The target was a bacterial phosphotyrosine protein phosphatase I domain-containing protein.

Target sequence: MNSLFICSRNQWRSPTAERVFAVGYGISTRSAGTSKHAKHRISAKDIAWADMIFVMEQKHKQNIKEKFPNQLQHKKVMVLDIPDDYHYMDEELIEILTEAMQPYLP

Starting minibinder sequence: QNTKNETREERIARLRRAIAFDAEKAAEYQALVEASGGRDRIATFMVGLLRRRHQRNLEKLEAALQ

In silico complex, binder last:
């Protein structure tokens, strides 16, 4: 399962998810951001690669649907509802990401 | 690294924001559960998750305010 994690700047929430779920769950992970200032801006190639897309907030889902309507036509976009209050690899962030991902992990 | 240099006041502010966020999102998913007659299984999962997260953060906030 190719899993794409998205937040705004691709600095904290989505890179944490990418790293945490790459090890021990047997899934392939990438991360990207919706902001033009993101570390890695989301691209059509990322969307084509993904089997499932996980966004941290509803606003991210709306943003990518507006930018990539055709590419997302048959893609599942799931909202994790992770607030923008944590830095990279914060233990509390890992906890809430892991809880939110439970329905989708093997 | 990220929150480990957080002051007590910064931690309190972060917990209050997280509590408010989880309460708002739990209410949104609860409305979806009711609208679907309980058939929206992801919304049902999210209500439970967000309510547990909310309660956990209330306990952390109470401890931080001592």
């Amino acid at each position: 399962m190719n899993s794409l994690f998205i937040c705004s700047r691709n600095q904290w929430r989505s890179p944490t998810a990418e790293r945490v779920f790459a090890v021990g769950y047997g899934i392939s992970t990438r991360s990207a951001g919706t902001s033009k200032h993101a570390k890695h801006r989301i691209s059509a190639k990322d969307i084509a690669w993904a089997d499932m897309i996980f966004v941290m907030e509803q606003k991210h889902k709306q943003n990518i649907k507006e930018k990539f309507p055709n590419q997302l036509q048959h893609k599942k976009v799931m909202v994790l509802d992770i607030p923008d209050d944590y830095h990279y690899m914060d233990e509390e962030l890992i906890e809430i990401l892991t809880e939110a991902m439970q329905p989708y992990l093997p | 690294q990220n929150t480990k240099n957080e002051t007590r006041e910064e931690r309190i502010a972060r917990l209050r924001r997280a509590i408010a966020f989880d309460a708002e999102k739990a209410a949104e998913y609860q409305a979806l559960v009711e609208a679907s007659g309980g058939r929206d299984r992801i919304a049902t999962f999210m209500v439970g998750l967000l309510r547990r997260r909310h309660q956990r953060n209330l306990e952390k906030l109470e401890a931080a305010l001592q």

All structures and binding outcomes reported here were predicted by computation, and none was measured in an assay.

## Candidate 1: R14E and K25G

In this binder, R14E with K25G was predicted to reduce binding sharply. In the starting design's first helix, R14 had formed a salt bridge with target E92 and rested against target D85, while K25 lay against target D81. The candidate could not be placed reliably on the target. Glutamate would probably repel these acidic neighbours, and glycine can destabilize a helix, but the two effects were not separated.

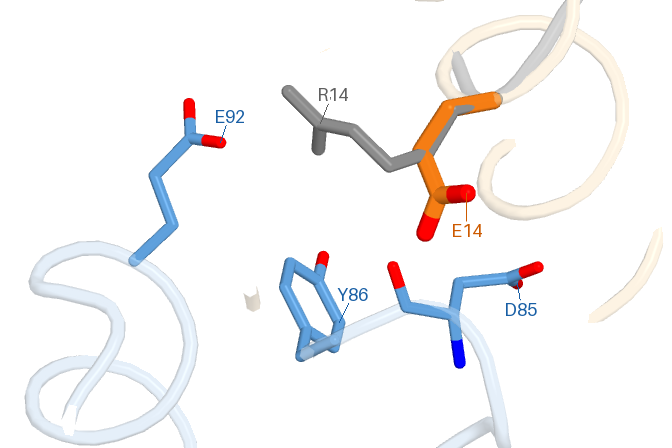
R14E near target D85, Y86 and E92, overlaid on the incumbent's pose, with the old side chain gray, the new one orange and target residues blue. Only one of the repeated predictions is pictured each time, with dashes for its possible hydrogen bonds; only those that persist from model to model count as bonds in the text.

## Candidate 2: F45D and K60M

According to the model, F45D with K60M likely diminished binding greatly. In the binder's second helix, F45 had covered target Q102 and P103, and K60 had paired with target E92. No dependable complex emerged, plausibly because the changes removed both a nonpolar contact and a charge pair.

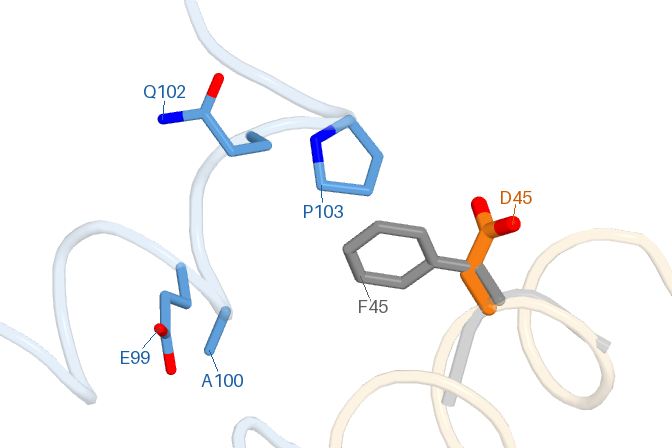
F45D on the incumbent's pose, with target E99, A100, Q102 and P103.

## Candidate 3: F45M and R56K

Grafting F45M and R56K onto the incumbent greatly loosened its predicted grip. Binder R56 had bridged target E95 and E99, and F45 had lain against target Q102 and P103. Although both changes were conservative, the binding geometry became uncertain, suggesting that the aromatic ring, arginine's broad charged group or both mattered.

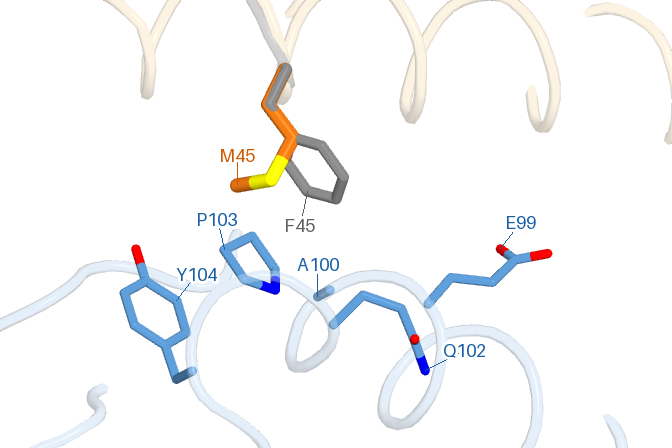
F45M on the incumbent's pose, with target E99, A100, Q102, P103 and Y104.

## Candidate 4: N2E and Y29F

N2E with Y29F reduced predicted binding. Binder position 2 lost its contact with target H87. Binder Y29 had hydrogen-bonded to target D81, whereas F29 met target G24 and Y25 in a different pose. Losing the tyrosine hydroxyl may have released an anchor, although N2E could also have contributed.

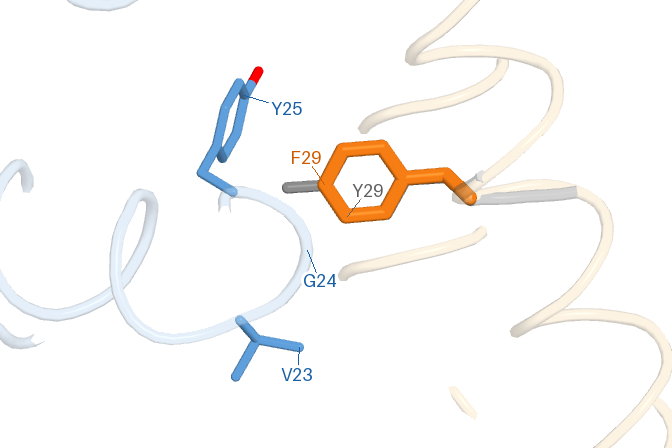
Y29F with target V23, G24 and Y25, the old binder overlaid on the new pose.

## Candidate 5: I19V and K60R

The model indicated that I19V with K60R likely enhanced binding greatly, and this candidate became the incumbent. Binder K60 had formed a salt bridge with target E92 alone, whereas R60 reached both E92 and E95. Binder T3 also gained a backbone hydrogen bond to target D90. Arginine's ability to span neighbouring carboxylates offered a plausible explanation, although an indirect effect of position 19, which had no stable target contact before or after, was not excluded.

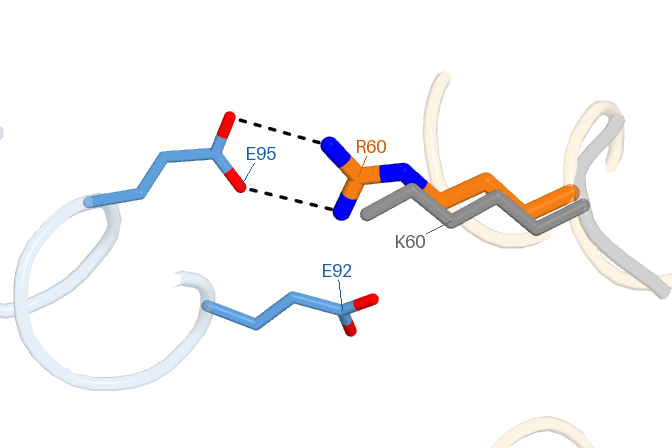
K60R with target E92 and E95.

## Candidate 6: N2L and R56N

Adding N2L and R56N to the incumbent severely weakened its computed hold on the target. Binder N2 had touched target H87, and R56 had paired with target E95 and E99. The candidate had no reliable placement. Short, neutral asparagine cannot make those salt bridges, a likely cost that was not separated from that of N2L.

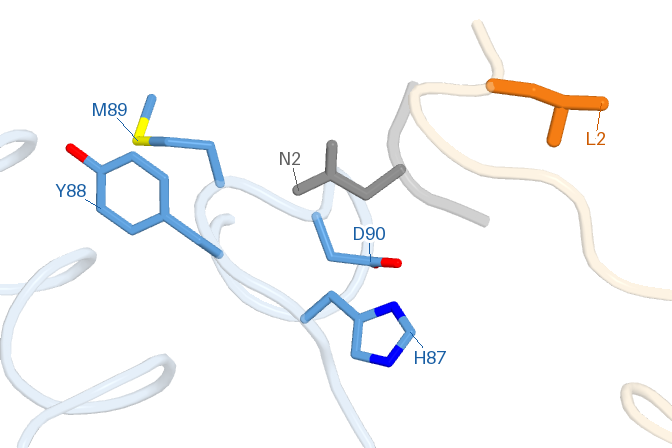
N2L on the incumbent's pose, with target H87, Y88, M89 and D90.

## Candidate 7: N2R and L49F

In this binder, N2R with L49F lowered predicted binding substantially. Binder R2 kept the contact with target H87 and added a hydrogen bond to the target's D85 backbone, while F49 retained target E99 and A100 and also reached I96. Other contacts formed too, but binder T3 lost its packing and backbone hydrogen bond with target D90. These mixed shifts did not clearly explain so large a decline.

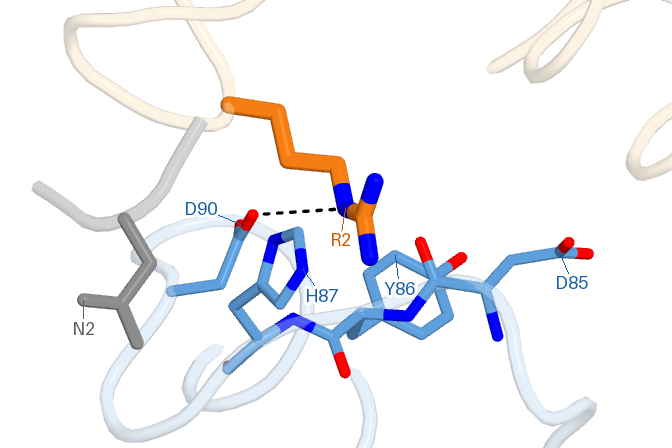
N2R with target D85, Y86, H87 and D90, the old binder overlaid on the new pose.

## Candidate 8: L49E

By the model's account, L49E likely diminished binding greatly. Binder L49 had nestled against target E99 and A100, and with glutamate there no convincing complex was found. The change probably both removed nonpolar packing and set a negative charge against target E99.

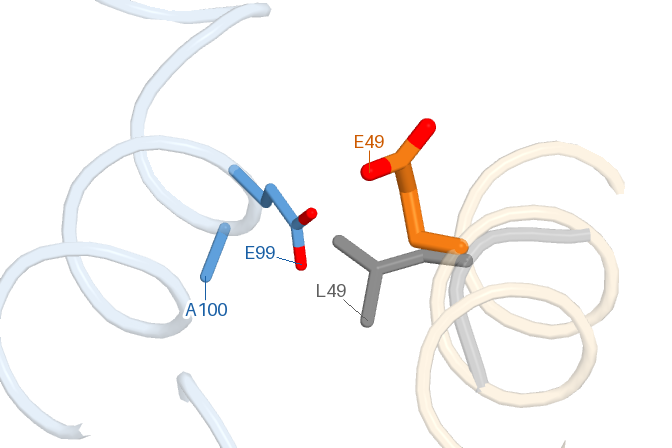
L49E on the incumbent's pose, with target E99 and A100.

## Candidate 9: E34D

Introducing E34D into the incumbent loosened its predicted grip sharply. Neither side chain at binder position 34 made lasting contact with the target, and the only loss was the backbone hydrogen bond from binder T3 to target D90. The contacts hardly explained the size of the effect, though aspartate's lower helix propensity may have disturbed the first helix.

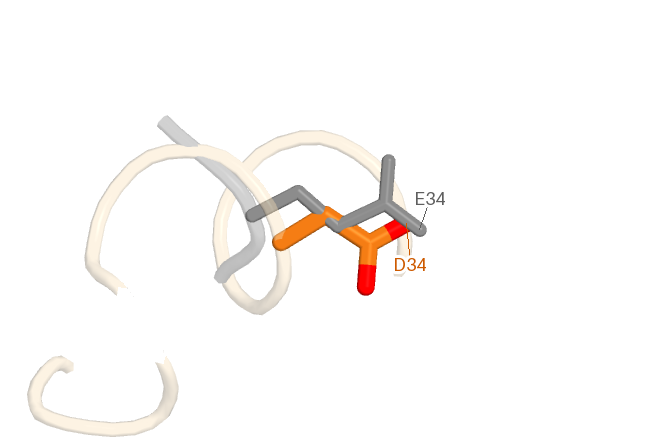
E34D, with no target residue close enough to be drawn.

## Candidate 10: R14K and F21M

R14K with F21M was predicted to reduce binding. Binder K14 kept the contact with target D85 and the salt bridge to E92 but no longer reached target Y86. Binder M21 met target D81 and P83, as F21 had, while binder T3 lost its backbone hydrogen bond to target D90. The slimmer side chains may have covered this surface less fully.

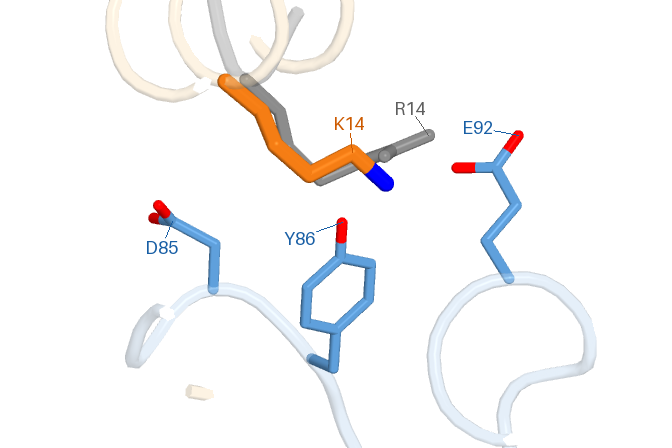
R14K with target D85, Y86 and E92.

## Candidate 11: R11Y and R53K

According to the model, R11Y with R53K likely weakened binding severely. Binder R11 had paired with target E92, while R53 had hydrogen-bonded to the target's D81 backbone and leaned on I96. The candidate's position on the target was unresolved. Tyrosine lacks the charge for that pairing and lysine has less hydrogen-bonding reach than arginine, so either change could have been responsible.

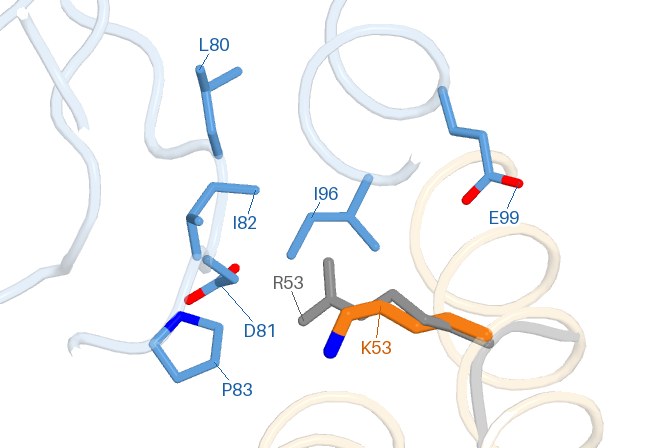
R53K on the incumbent's pose, with target L80, D81, I82, P83, I96 and E99.

## Candidate 12: N2L and R11Y

Grafting N2L and R11Y onto the incumbent greatly loosened its modelled grip. Neither new residue engaged the target consistently, so binder N2's contact with target H87 and R11's salt bridge with target E92 both disappeared, as did binder T3's backbone hydrogen bond. The binder's N-terminal region seemed less well anchored, though neither change was tested alone.

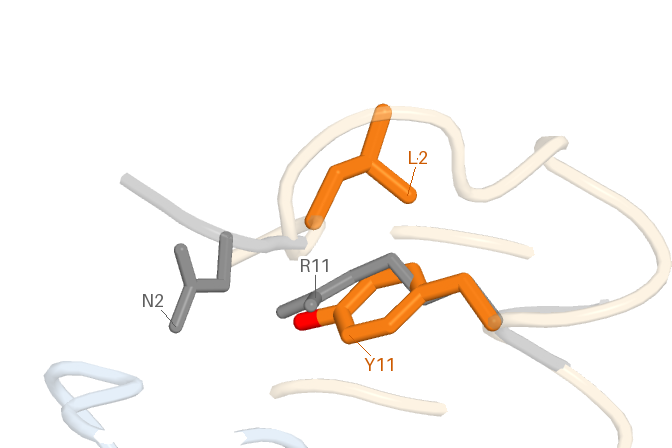
N2L and R11Y, the old binder overlaid on the new pose, with no target residue near enough to be drawn.

## Candidate 13: R17W and R60L

In this binder, R17W with R60L cut predicted binding sharply. Binder R17 had formed a salt bridge with target D85, and R60 with target E92 and E95. No trustworthy arrangement was obtained, presumably because uncharged, hydrophobic side chains were poor partners for these acidic residues.

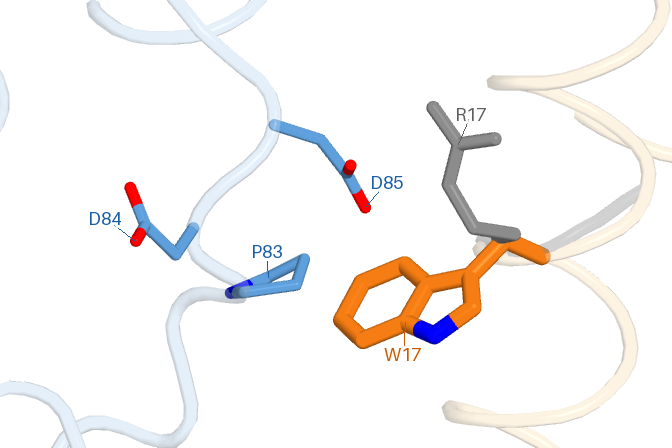
R17W on the incumbent's pose, with target P83, D84 and D85.

## Candidate 14: A18V

The model indicated that A18V likely enhanced binding, and the change was carried forward. Binder A18 had made no stable target contact, whereas V18 fitted against target D85 and Y86. Binder R17 also settled against D85, while R14 lost its contact with Y86 and R60 its salt bridge to target E92. Valine's extra bulk probably filled a gap beside the target loop, outweighing those losses.

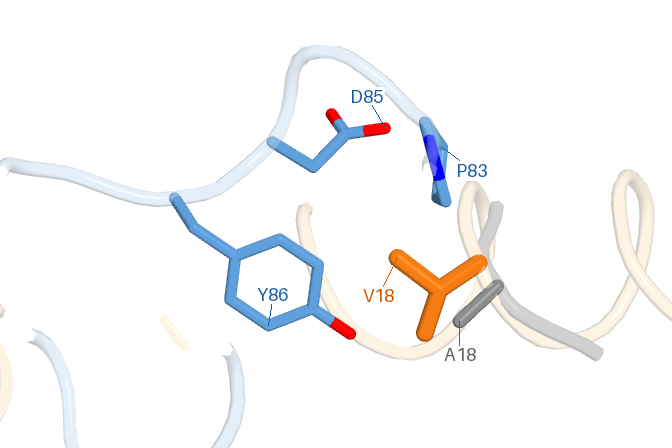
A18V with target P83, D85 and Y86.

## Candidate 15: N5G

Adding N5G to the incumbent left its predicted grip essentially unchanged, and the change was not retained. Neither asparagine nor glycine at this binder loop position had a persistent partner on the target, consistent with a side chain that contributed little.

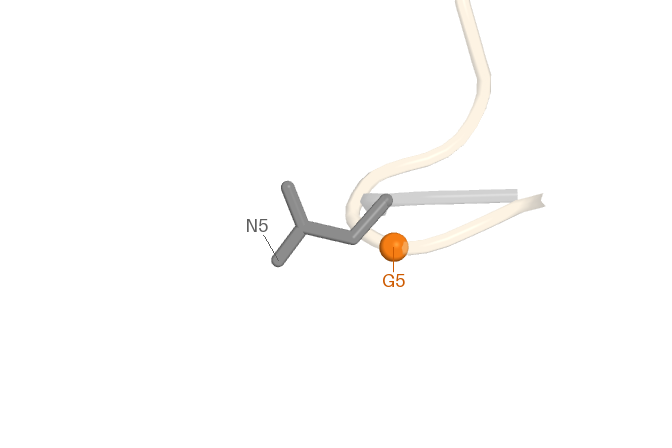
N5G, with no target residue close enough to be drawn.

## Candidate 16: I42Q and M46K

I42Q with M46K boosted predicted binding, and both changes entered the incumbent. Binder M46 had simply rested against target D81. K46 instead formed a salt bridge with it and hydrogen-bonded to the backbone of target V79 and L80, while binder K25 eased away from D81. Binder position 42 only grazed target Y104 before, and M78 and Y104 afterwards. Lysine's ammonium group suits a carboxylate flanked by backbone carbonyls, a plausible basis for the gain, although the changes were not tested separately.

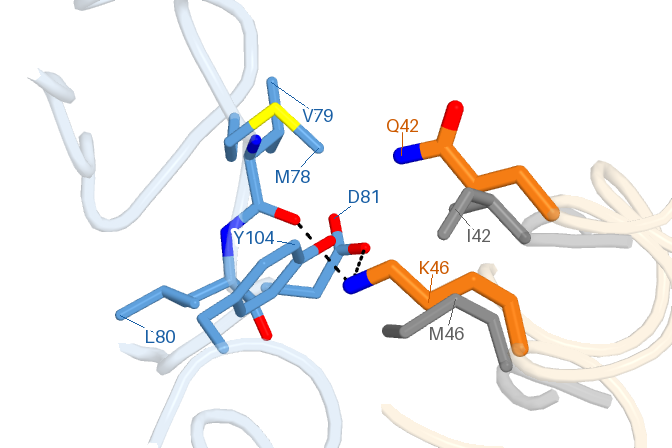
M46K and I42Q with target M78, V79, L80, D81 and Y104.

## Candidate 17: K4P and K25L

By the model's account, K4P with K25L likely had no appreciable effect on binding, so the incumbent stood. Binder P4 brushed target H87, where K4 had lacked a steady contact. Binder L25 sat more closely against target D81 than K25 had, and F21 reached target I82. This extra packing apparently added little.

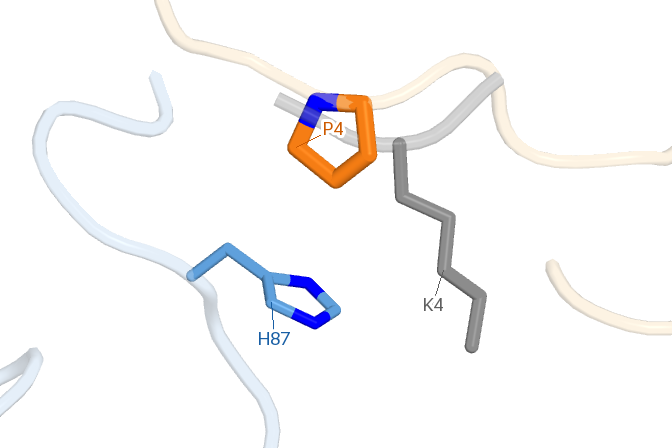
K4P with target H87.

## Candidate 18: N2Y

Introducing N2Y into the incumbent left its computed grip about the same, and the change was not kept. Binder N2 had by then come to rest on target Y88. Y2 kept that contact, reached target M89 and R19, and hydrogen-bonded to R19. The added contacts brought no clear advantage, perhaps because ordering a flexible terminus carries its own cost.

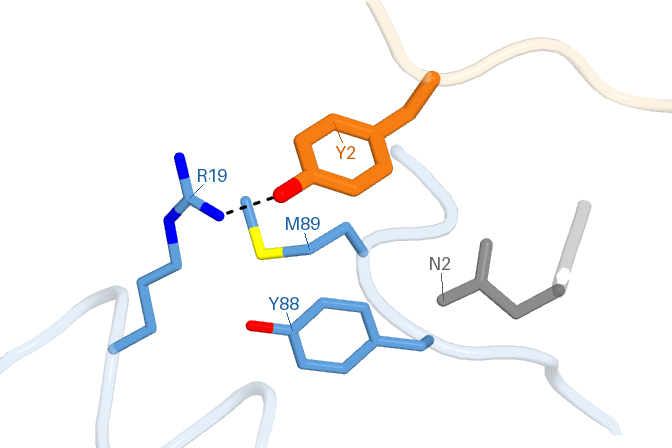
N2Y with target R19, Y88 and M89, the old binder overlaid on the new pose.

## Final design and target preferences

Candidate 16 was the best design overall. It carried A18V, I19V, I42Q, M46K and K60R, had a confidently modelled interface, and was predicted to bind far better than the starting design.

Final sequence: QNTKNETREERIARLRRVVAFDAEKAAEYQALVEASGGRDRQATFKVGLLRRRHQRNLERLEAALQ

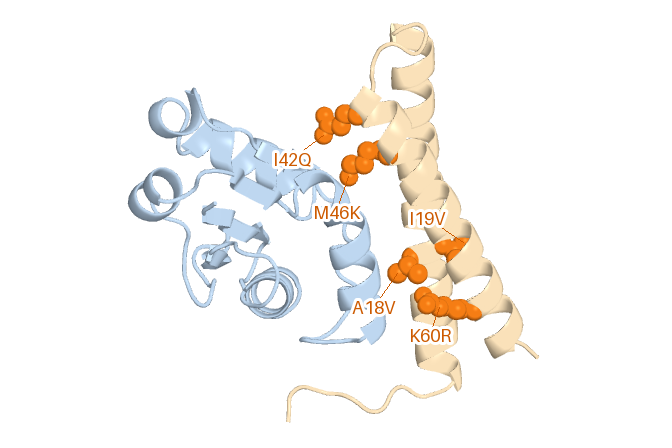
The whole final complex, with the target pale blue, the binder pale orange and side chains that differ from the start as orange spheres.

The predictions favored long, positively charged side chains facing the target's acidic surface. Binder R11 and R14 paired with target E92, R17 with target D85, R56 with target E95 and E99, and R60 with target E95. Around target D81, they favored hydrogen-bond donors: binder Y29 and K46 engaged that residue, K46 also reached the adjacent backbone, and R53 bonded to the backbone of D81 itself.

Nonpolar packing completed the modelled interface, with binder V18 against target D85 and Y86, F21 against target D81 and P83, F45 against target P103, and L49 against target E99 and A100.

The predictions disfavored glutamate at binder position 49 and aspartate at helical position 34, even though the latter lay outside the interface. They also went against every candidate that replaced an interface arginine, even with lysine, or one of the binder aromatics F21, Y29 and F45, although that evidence came from paired changes. Extra contacts from the binder's N-terminal loop were not enough by themselves to improve predicted binding.